Engineer: An exposed phenylalanine on a helix of the bacterial crossover junction endodeoxyribonuclease RuvC marks the site for this 90-residue helical minibinder.

The target sequence is: MNDTANQACLPRIVRRAALGKPPGRRYTLAVRIMGIDPGYHRCGFGVLEGAAGAVRVLGSGVIQTEAGRPLCERLNHLAQELDAQLLKWRPDGVAVEEIFFTKNAKTAIGVAQARGVVLQRCASGSLPVHEYAPTMVKSQLTGNGRADKKQVEFMVRKFVELNDEKRLDDELDAIAVALCHSQRMDVPEVLR

The starting design is: DLKEAIKALKKEVKEEAKELDKDFKKSFKKMFKRAKRKYKEQKAEAEDEDVKEELELAYIDTLIAQQKMIRAWKELQDYLSGKGKGKKKQ

Predicted starting complex, target first:
């Protein structure tokens, strides 16, 4: 579990392990997925647990860094807070949206830097990272890759219970990518 | 019998999907076919009866989740059709 780039080899290893043992019925256990919506100013996260789209939200939040501080200090704060959340929730994997960069946009650069921190912290903890194109998240959740945010929120609310209190867009986006990942694991891998 | 439950659920899921609009049906067909293919591939590789039973249970759960997804897509479809005039009732 040290290298997410070797995803092609992982299924055979998992298949052998699952075949080899009674108490390791991993494919019948709930899987915990943390979705992350990166940003150096605000980074949303959401933690889901369950299987095959039958999931519940265990928690969610936004990591905020202090405006006006040097970038390196803000990225370090993000890394520290992310580590705390990873330790607290102990997810089995992390789901992140792929991003589209607009050249020379200051916001896009900051998001890319924050995303680099997120990926590095996950790799440091040997956590699998699953990336999804925005159109894939939308298609999975709403049946339409061109869905708008309201349509995505409509579908998220059908599958997870969200209270009526305000919820930041960053949290919702993080929950959406986690839900997308959970639903795409519709039949667990099983070794012979 | 789990095999009979799978047959019944597959039939129910397909029947419920008939009421979806064209784009939603296309998404359903992809989802249904992918899950069926994964199930068949894994079941063919399994030699242990306990593993086969767990795969059948997992596939049943997947079909139930697909049924829930179809019903949610129908609600979204209805929301979009009634769109904005939606004082229909809450």
């Amino acid at each position: 579990m040290n290298d997410t780039a070797n995803q092609a080899c992982l299924p055979r290893i998992v298949r052998r392990a699952a075949l080899g043992k009674p108490p390791g019925r991993r494919y019948t256990l709930a899987v915990r997925i943390m979705g992350i919506d990166p940003g150096y100013h605000r980074c949303g996260f959401g933690v889901l647990e369950g299987a095959a789209g039958a999931v519940r939200v265990l928690g969610s939040g936004v990591i905020q860094t202090e405006a006006g501080r040097p970038l390196c200090e803000r990225l370090n704060h993000l890394a520290q807070e992310l580590d705390a959340q990873l330790l607290k929730w102990r997810p089995d994997g992390v789901a992140v949206e792929e991003i589209f960069f607009t050249k020379n946009a200051k916001t896009a650069i900051g998001v890319a830097q924050a995303r680099g921190v997120v990926l590095q912290r996950c790799a440091s903890g040997s956590l699998p990272v699953h990336e999804y194109a925005p159109t894939m998240v939308k298609s999975q959740l709403t049946g339409n890759g061109r869905a708008d945010k309201k349509q995505v929120e409509f579908m998220v609310r059908k599958f997870v219970e969200l209270n009526d209190e305000k919820r930041l867009d960053d949290e919702l986006d993080a929950i959406a990518v986690a839900l997308c990942h959970s639903q795409r694991m519709d039949v667990p891998e099983v070794l012979r | 019998d789990l095999k009979e439950a799978i047959k019944a659920l597959k039939k129910e899921v397909k029947e419920e999907a008939k009421e979806l609009d064209k784009d939603f049906k296309k998404s359903f067909k992809k989802m249904f076919k992918r899950a069926k293919r994964k199930y068949k591939e894994q079941k063919a590789e399994a030699e242990d009866e306990d593993v086969k039973e767990e795969l059948e249970l997992a596939y049943i759960d997947t079909l139930i989740a697909q049924q829930k997804m179809i019903r949610a897509w129908k609600e979204l479809q209805d929301y979009l059709s009634g769109k904005g005039k939606g004082k229909k009732k809450q």

What are the outcomes based on?

Analyst: Structures and outcomes alike are computed, and none has been checked by experiment.

Engineer: The first round is K68R/L76K, in the binder's third helix. Lys68 rests on the target's Phe159, and Leu76 on its Thr142, Gln151, Phe154 and Met155. What happens?

Analyst: The variant is far less likely to bind, by the model, so the start remains the working design. No reliable pose emerges. A charge in Leu76's largely nonpolar niche is a plausible cause, though the substitutions aren't separated.

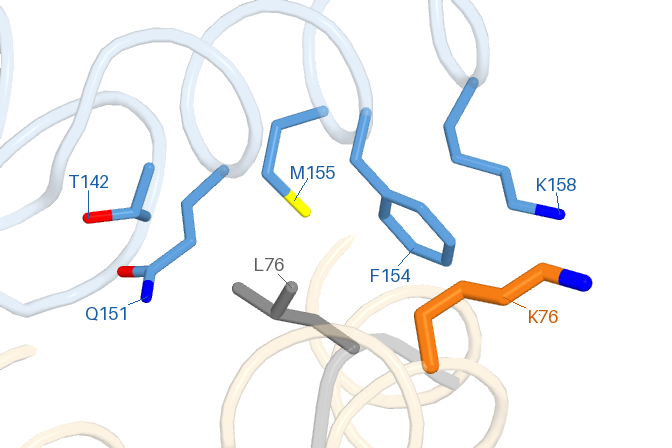
L76K, overlaid on the earlier pose, with the old side chain gray, the new one orange, and target residues including Thr142, Phe154 and Met155 blue. Dashes in these pictures mark polar contacts in a single prediction; the text follows the consensus of the predictions, so the two can differ.

Engineer: What about A58Y/A72E, on the same helix? Ala58 grazes target Pro188, and Ala72 lies against target Met155, Lys158 and Phe159.

Analyst: The modelled interface improves, and both are kept. In a shifted pose, Tyr58 reaches target Ala52 and Val187, while Glu72 retains its neighbours and adds a salt bridge to Lys158. The larger surface, the charge pairing or both could be responsible.

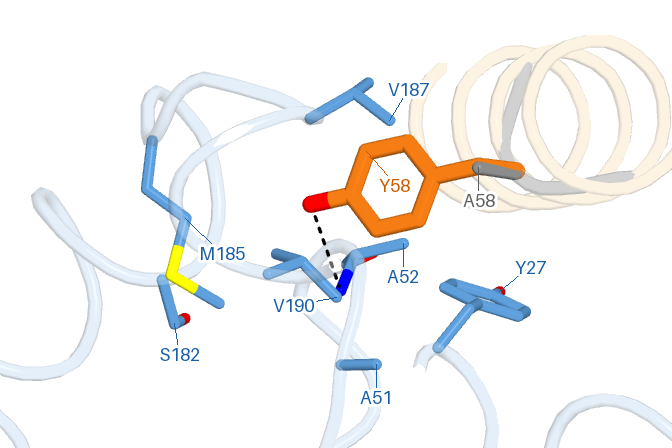
A58Y near target Ala52, Met185 and Val187, with the old binder overlaid on the new pose.

Engineer: And V51I/E53M? Early in the third helix, Val51 brushes target Leu191, and Glu53 has no lasting target contact.

Analyst: The pair is predicted to be strongly deleterious and is dropped. Ile51 still only brushes Leu191 and Met53 finds no steady partner, so the contacts don't explain it.

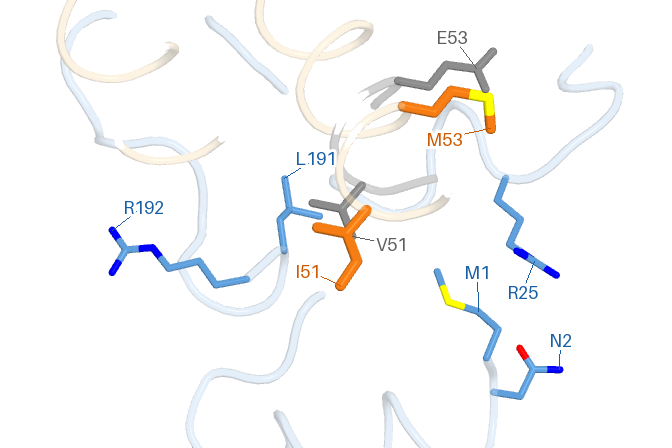
V51I/E53M with target Arg25, Leu191 and Arg192.

Engineer: M69H replaces a third-helix methionine that leans on target Phe159. How does it fare?

Analyst: It is expected to enhance affinity and joins the working design. His69 stays against Phe159 and hydrogen bonds to the backbone of target Gln140. A polar ring probably suits this border between an aromatic side chain and exposed backbone.

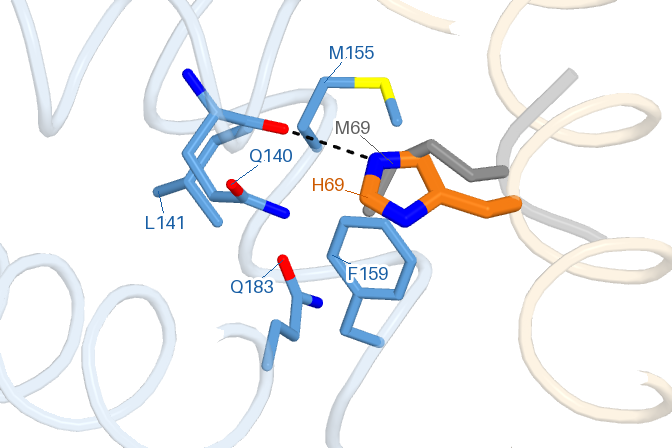
M69H among target Gln140, Phe159 and Gln183.

Engineer: Next is M31Y/A65L. Met31, in the binder's second helix, skims target Gln140. Ala65, in the third, hardly reaches target Ala52 and Gly53.

Analyst: This is predicted to be beneficial, and both carry forward. Tyr31 settles against Gln140, Leu65 meets target Gly53, Phe159 and Gln183, and binder His69 gains a hydrogen bond to Gln183. Both larger side chains seem to fill gaps, but this round can't divide the credit.

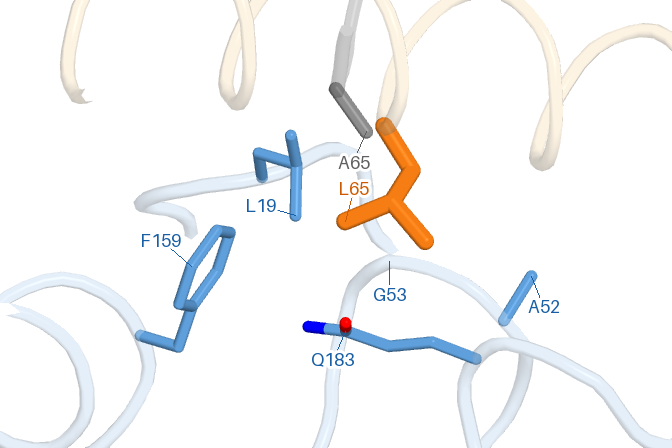
A65L beside target Ala52, Gly53, Phe159 and Gln183.

Engineer: Binder Lys38, in the second helix, forms a salt bridge with target Asp186. What does K38R do?

Analyst: By the model, the design is more likely to bind, so Arg38 stays. The salt bridge persists, although the target's positive Arg192 is close, and binder Leu65 picks up target Ala52. Arginine's broad charged group may engage the carboxylate better than lysine does.

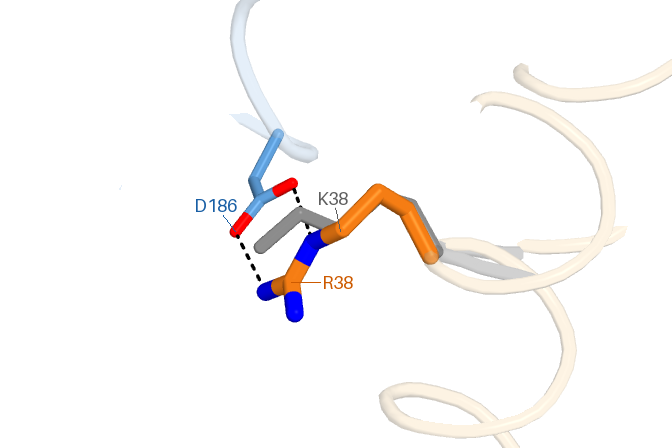
K38R with target Asp186.

Engineer: Now L65A/W73M, in the third helix. Leu65 touches target Ala52, Gly53, Phe159 and Gln183. Trp73 covers target Leu141, Thr142, Gly143 and Met155, and hydrogen bonds to Leu141's backbone.

Analyst: The modelled interface deteriorates sharply, and neither is kept. Ala65 only grazes Phe159, while Met73 makes faint contacts and lacks the hydrogen bond. Lost packing at either position could account for it.

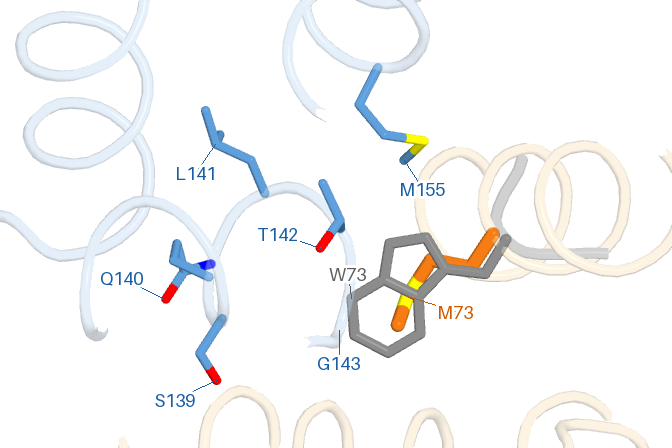
W73M beside target Leu141, Thr142, Gly143 and Met155.

Engineer: What of Y31N/W73M, which changes that tryptophan along with the tyrosine lying on target Gln140?

Analyst: It is expected to reduce affinity greatly, so the working design stands. The pose moves, Asn31 hydrogen bonds to Gln140, and Met73 holds only target Thr142. The new bond apparently can't make up for removing both aromatic side chains.

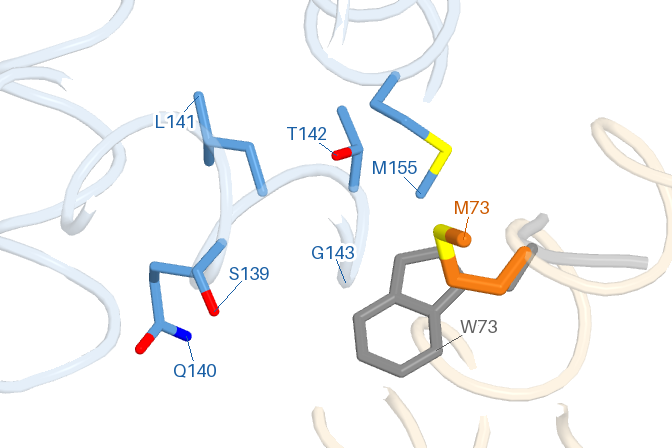
W73M with the target stretch from Ser139 to Gly143, and Met155.

Engineer: Binder Gln42, in the second helix, sits against Asp186 and Val187 in a target loop. How does Q42Y do?

Analyst: It is expected to hurt and is set aside. Tyr42 hydrogen bonds to Asp186 and touches target Val187 and Arg192, but binder Leu65 loses target Ala52. The bulky ring may disturb the fit elsewhere, despite attractive local contacts.

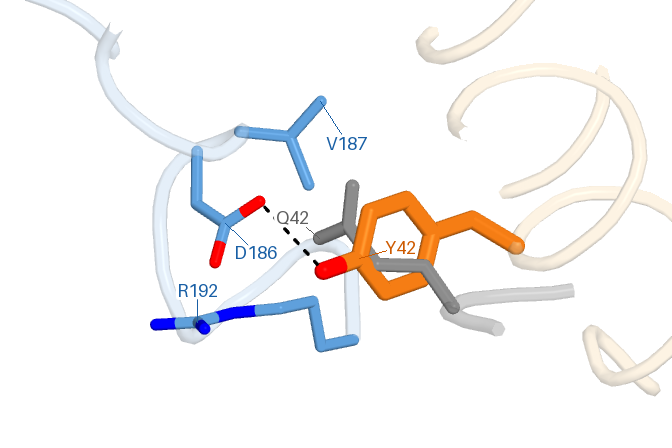
Q42Y near target Asp186, Val187 and Arg192.

Engineer: And Y31N alone, replacing the ring that rests on target Gln140?

Analyst: That design is much less likely to bind, by the model, and Tyr31 stays. Asn31 scarcely reaches target Gln140 and Arg184, which suggests it is too short. This substitution could thus explain the Y31N/W73M result without any contribution from Met73.

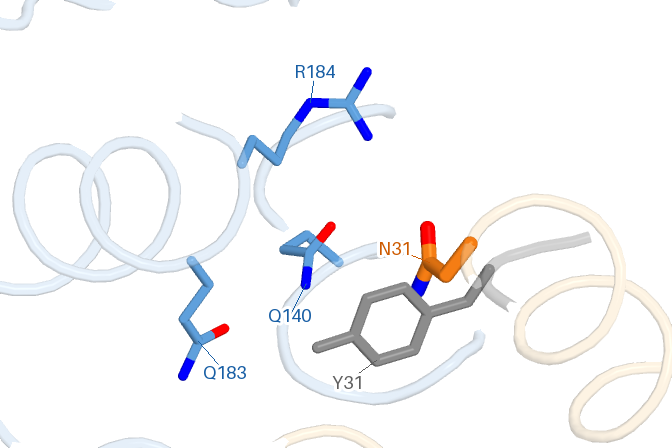
Y31N with target Gln140, Gln183 and Arg184.

Engineer: Q42V returns to the glutamine against target Asp186 and Val187. What is the prediction?

Analyst: The modelled interface deteriorates, so Gln42 remains. Val42 touches target Pro188 instead of those residues. A short, branched side chain probably can't follow the loop as glutamine does.

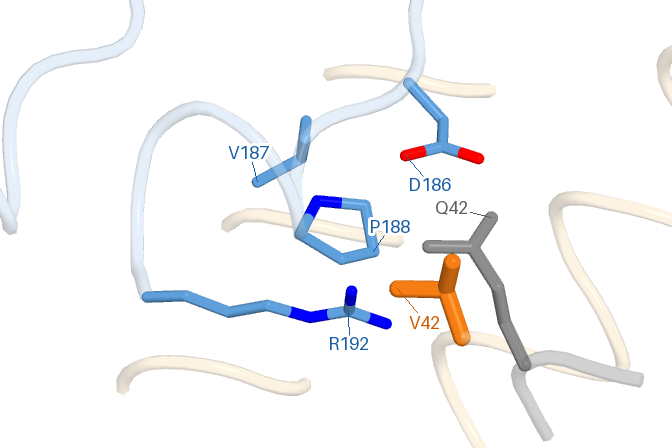
Q42V beside target Asp186, Val187 and Pro188.

Engineer: Then E12Q/Q42Y? Glu12, in the binder's first helix, has no steady target partner, and Gln42 again starts on target Asp186 and Val187.

Analyst: The pair is predicted to be deleterious and isn't adopted. Gln12 finds no partner either. Tyr42 hydrogen bonds to Asp186 and contacts target Val187 and Arg192, while binder Tyr58 loses its bond to the backbone of target Met185. The resemblance to Q42Y alone points to the tyrosine.

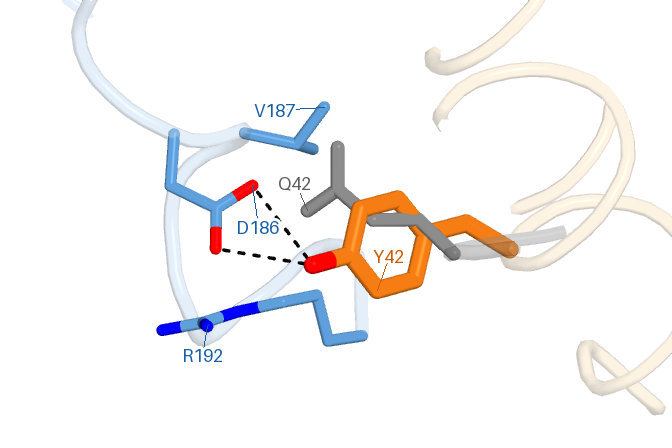
Q42Y with target Asp186, Val187 and Arg192.

Engineer: Y31E puts an acid where the tyrosine meets target Gln140. What follows?

Analyst: A large drop in predicted affinity, leaving the working design unchanged. Glu31 forms a salt bridge with target Arg184, and the binder shifts. Charge pairing seems a poor exchange for the ring's flat surface against Gln140.

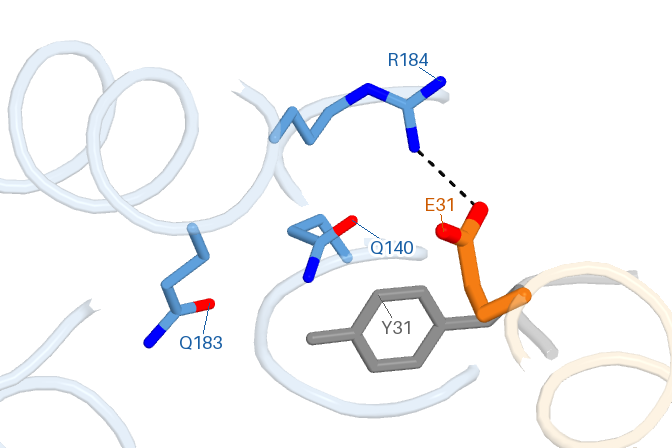
Y31E near target Gln140, Gln183 and Arg184.

Engineer: How about Y31N/V51I? Tyr31 lies on target Gln140, and Val51 just reaches target Leu191.

Analyst: It is expected to hurt badly and is discarded. The pose changes, Asn31 merely skims target Gln140 and Arg184, and Ile51 has no stable contact. Y31N alone is already very costly in the model, so this says little about Ile51.

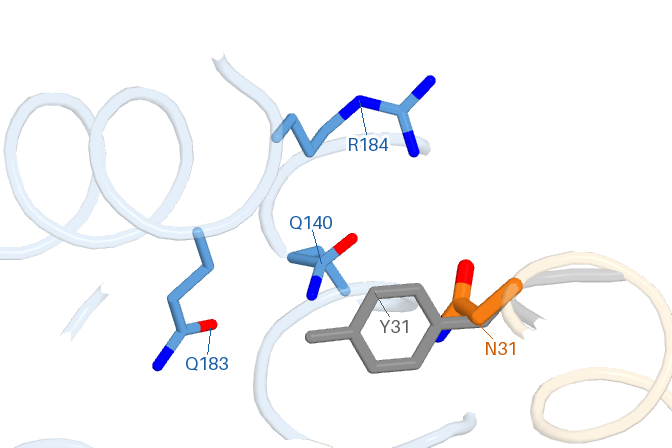
Y31N beside target Gln140, Gln183 and Arg184.

Engineer: Q42D/L65D introduces aspartates. Gln42 contacts target Asp186 and Val187, and Leu65 contacts target Ala52, Gly53, Phe159 and Gln183.

Analyst: The modelled interface deteriorates severely, and neither carries forward. Asp42 only brushes target Val187 and Arg192, and Asp65 keeps just Gly53. Asp186 may repel the first, while the second brings charge to a mostly nonpolar patch. Either could dominate.

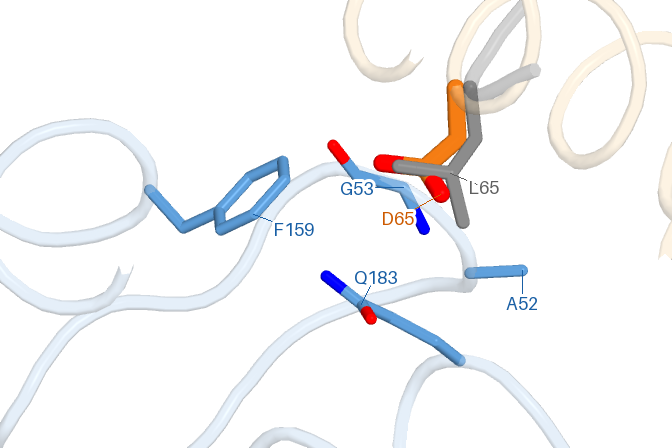
L65D among target Ala52, Gly53, Phe159 and Gln183.

Engineer: And Q42Y/L80I? Gln42 rests on the same target loop, and Leu80, late in the third helix, touches target Gln151.

Analyst: This is expected to reduce affinity, so it isn't kept. Ile80 preserves the Gln151 contact. Tyr42 again bonds to target Asp186, the pose shifts, and binder Leu65 leaves target Ala52. The tyrosine is the likelier cause, given its result alone.

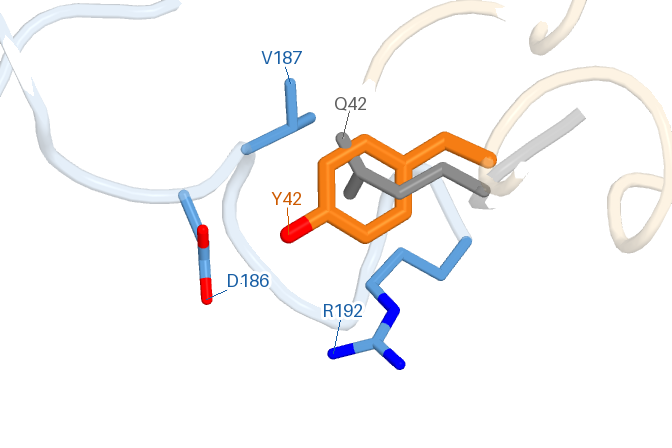
Q42Y alongside target Asp186, Val187 and Arg192.

Engineer: W73S changes the tryptophan that bonds to the backbone of target Leu141 and covers its neighbours Thr142, Gly143 and Met155. How does that go?

Analyst: It is predicted to be deleterious, and Trp73 stays. Ser73 hardly touches Thr142 and Met155, and binder Ser27 and His69 lose their bonds to the target backbone, so the indole may also steady its neighbours. The penalty is smaller than in either W73M pair, hinting that the accompanying substitutions mattered there.

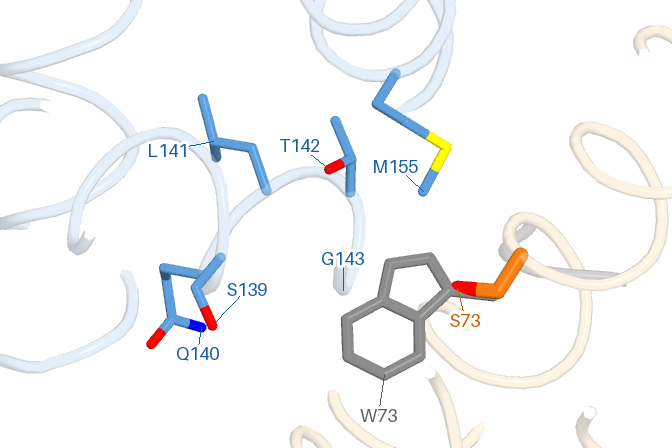
W73S near target Leu141, Thr142, Gly143 and Met155.

Engineer: Which design comes out best overall?

Analyst: The one carrying M31Y/K38R/A58Y/A65L/M69H/A72E. By the model, it is far more likely to bind than the start, and its interface is predicted with confidence.

Its sequence is: DLKEAIKALKKEVKEEAKELDKDFKKSFKKYFKRAKRRYKEQKAEAEDEDVKEELELYYIDTLILQQKHIREWKELQDYLSGKGKGKKKQ

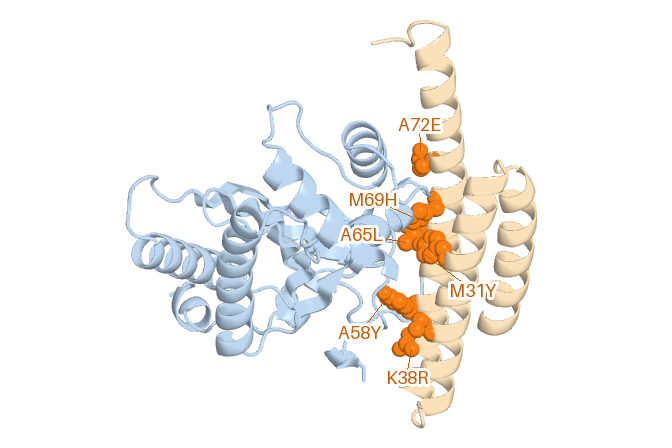
The final complex, with the target pale blue, the binder pale orange and the side chains that differ from the start as orange spheres.

Engineer: So what does this target want from a binder?

Analyst: The predictions favor a helix laid across the target's Phe154, Met155 and Phe159, with nonpolar bulk at binder positions 65 and 76. Between them, they favor rings that both pack and hydrogen bond to target backbone: His69 to Gln140 and Trp73 to Leu141. Binder Glu72 and Glu75 lie by target Lys158, and Tyr58 covers the loop at target Val187, though Tyr58 and Glu72 are supported only as a pair.

On the binder's second helix, they favor tyrosine at 31 against target Gln140, arginine at 38 pairing with target Asp186, and glutamine at 42 over tyrosine or valine. They argue against a short or acidic residue at 31 and against shrinking Trp73. Charge at 65 or 76 also looks unfavorable, on evidence from paired substitutions only. An added hydrogen bond or salt bridge isn't expected to help when it comes at the cost of the surrounding fit.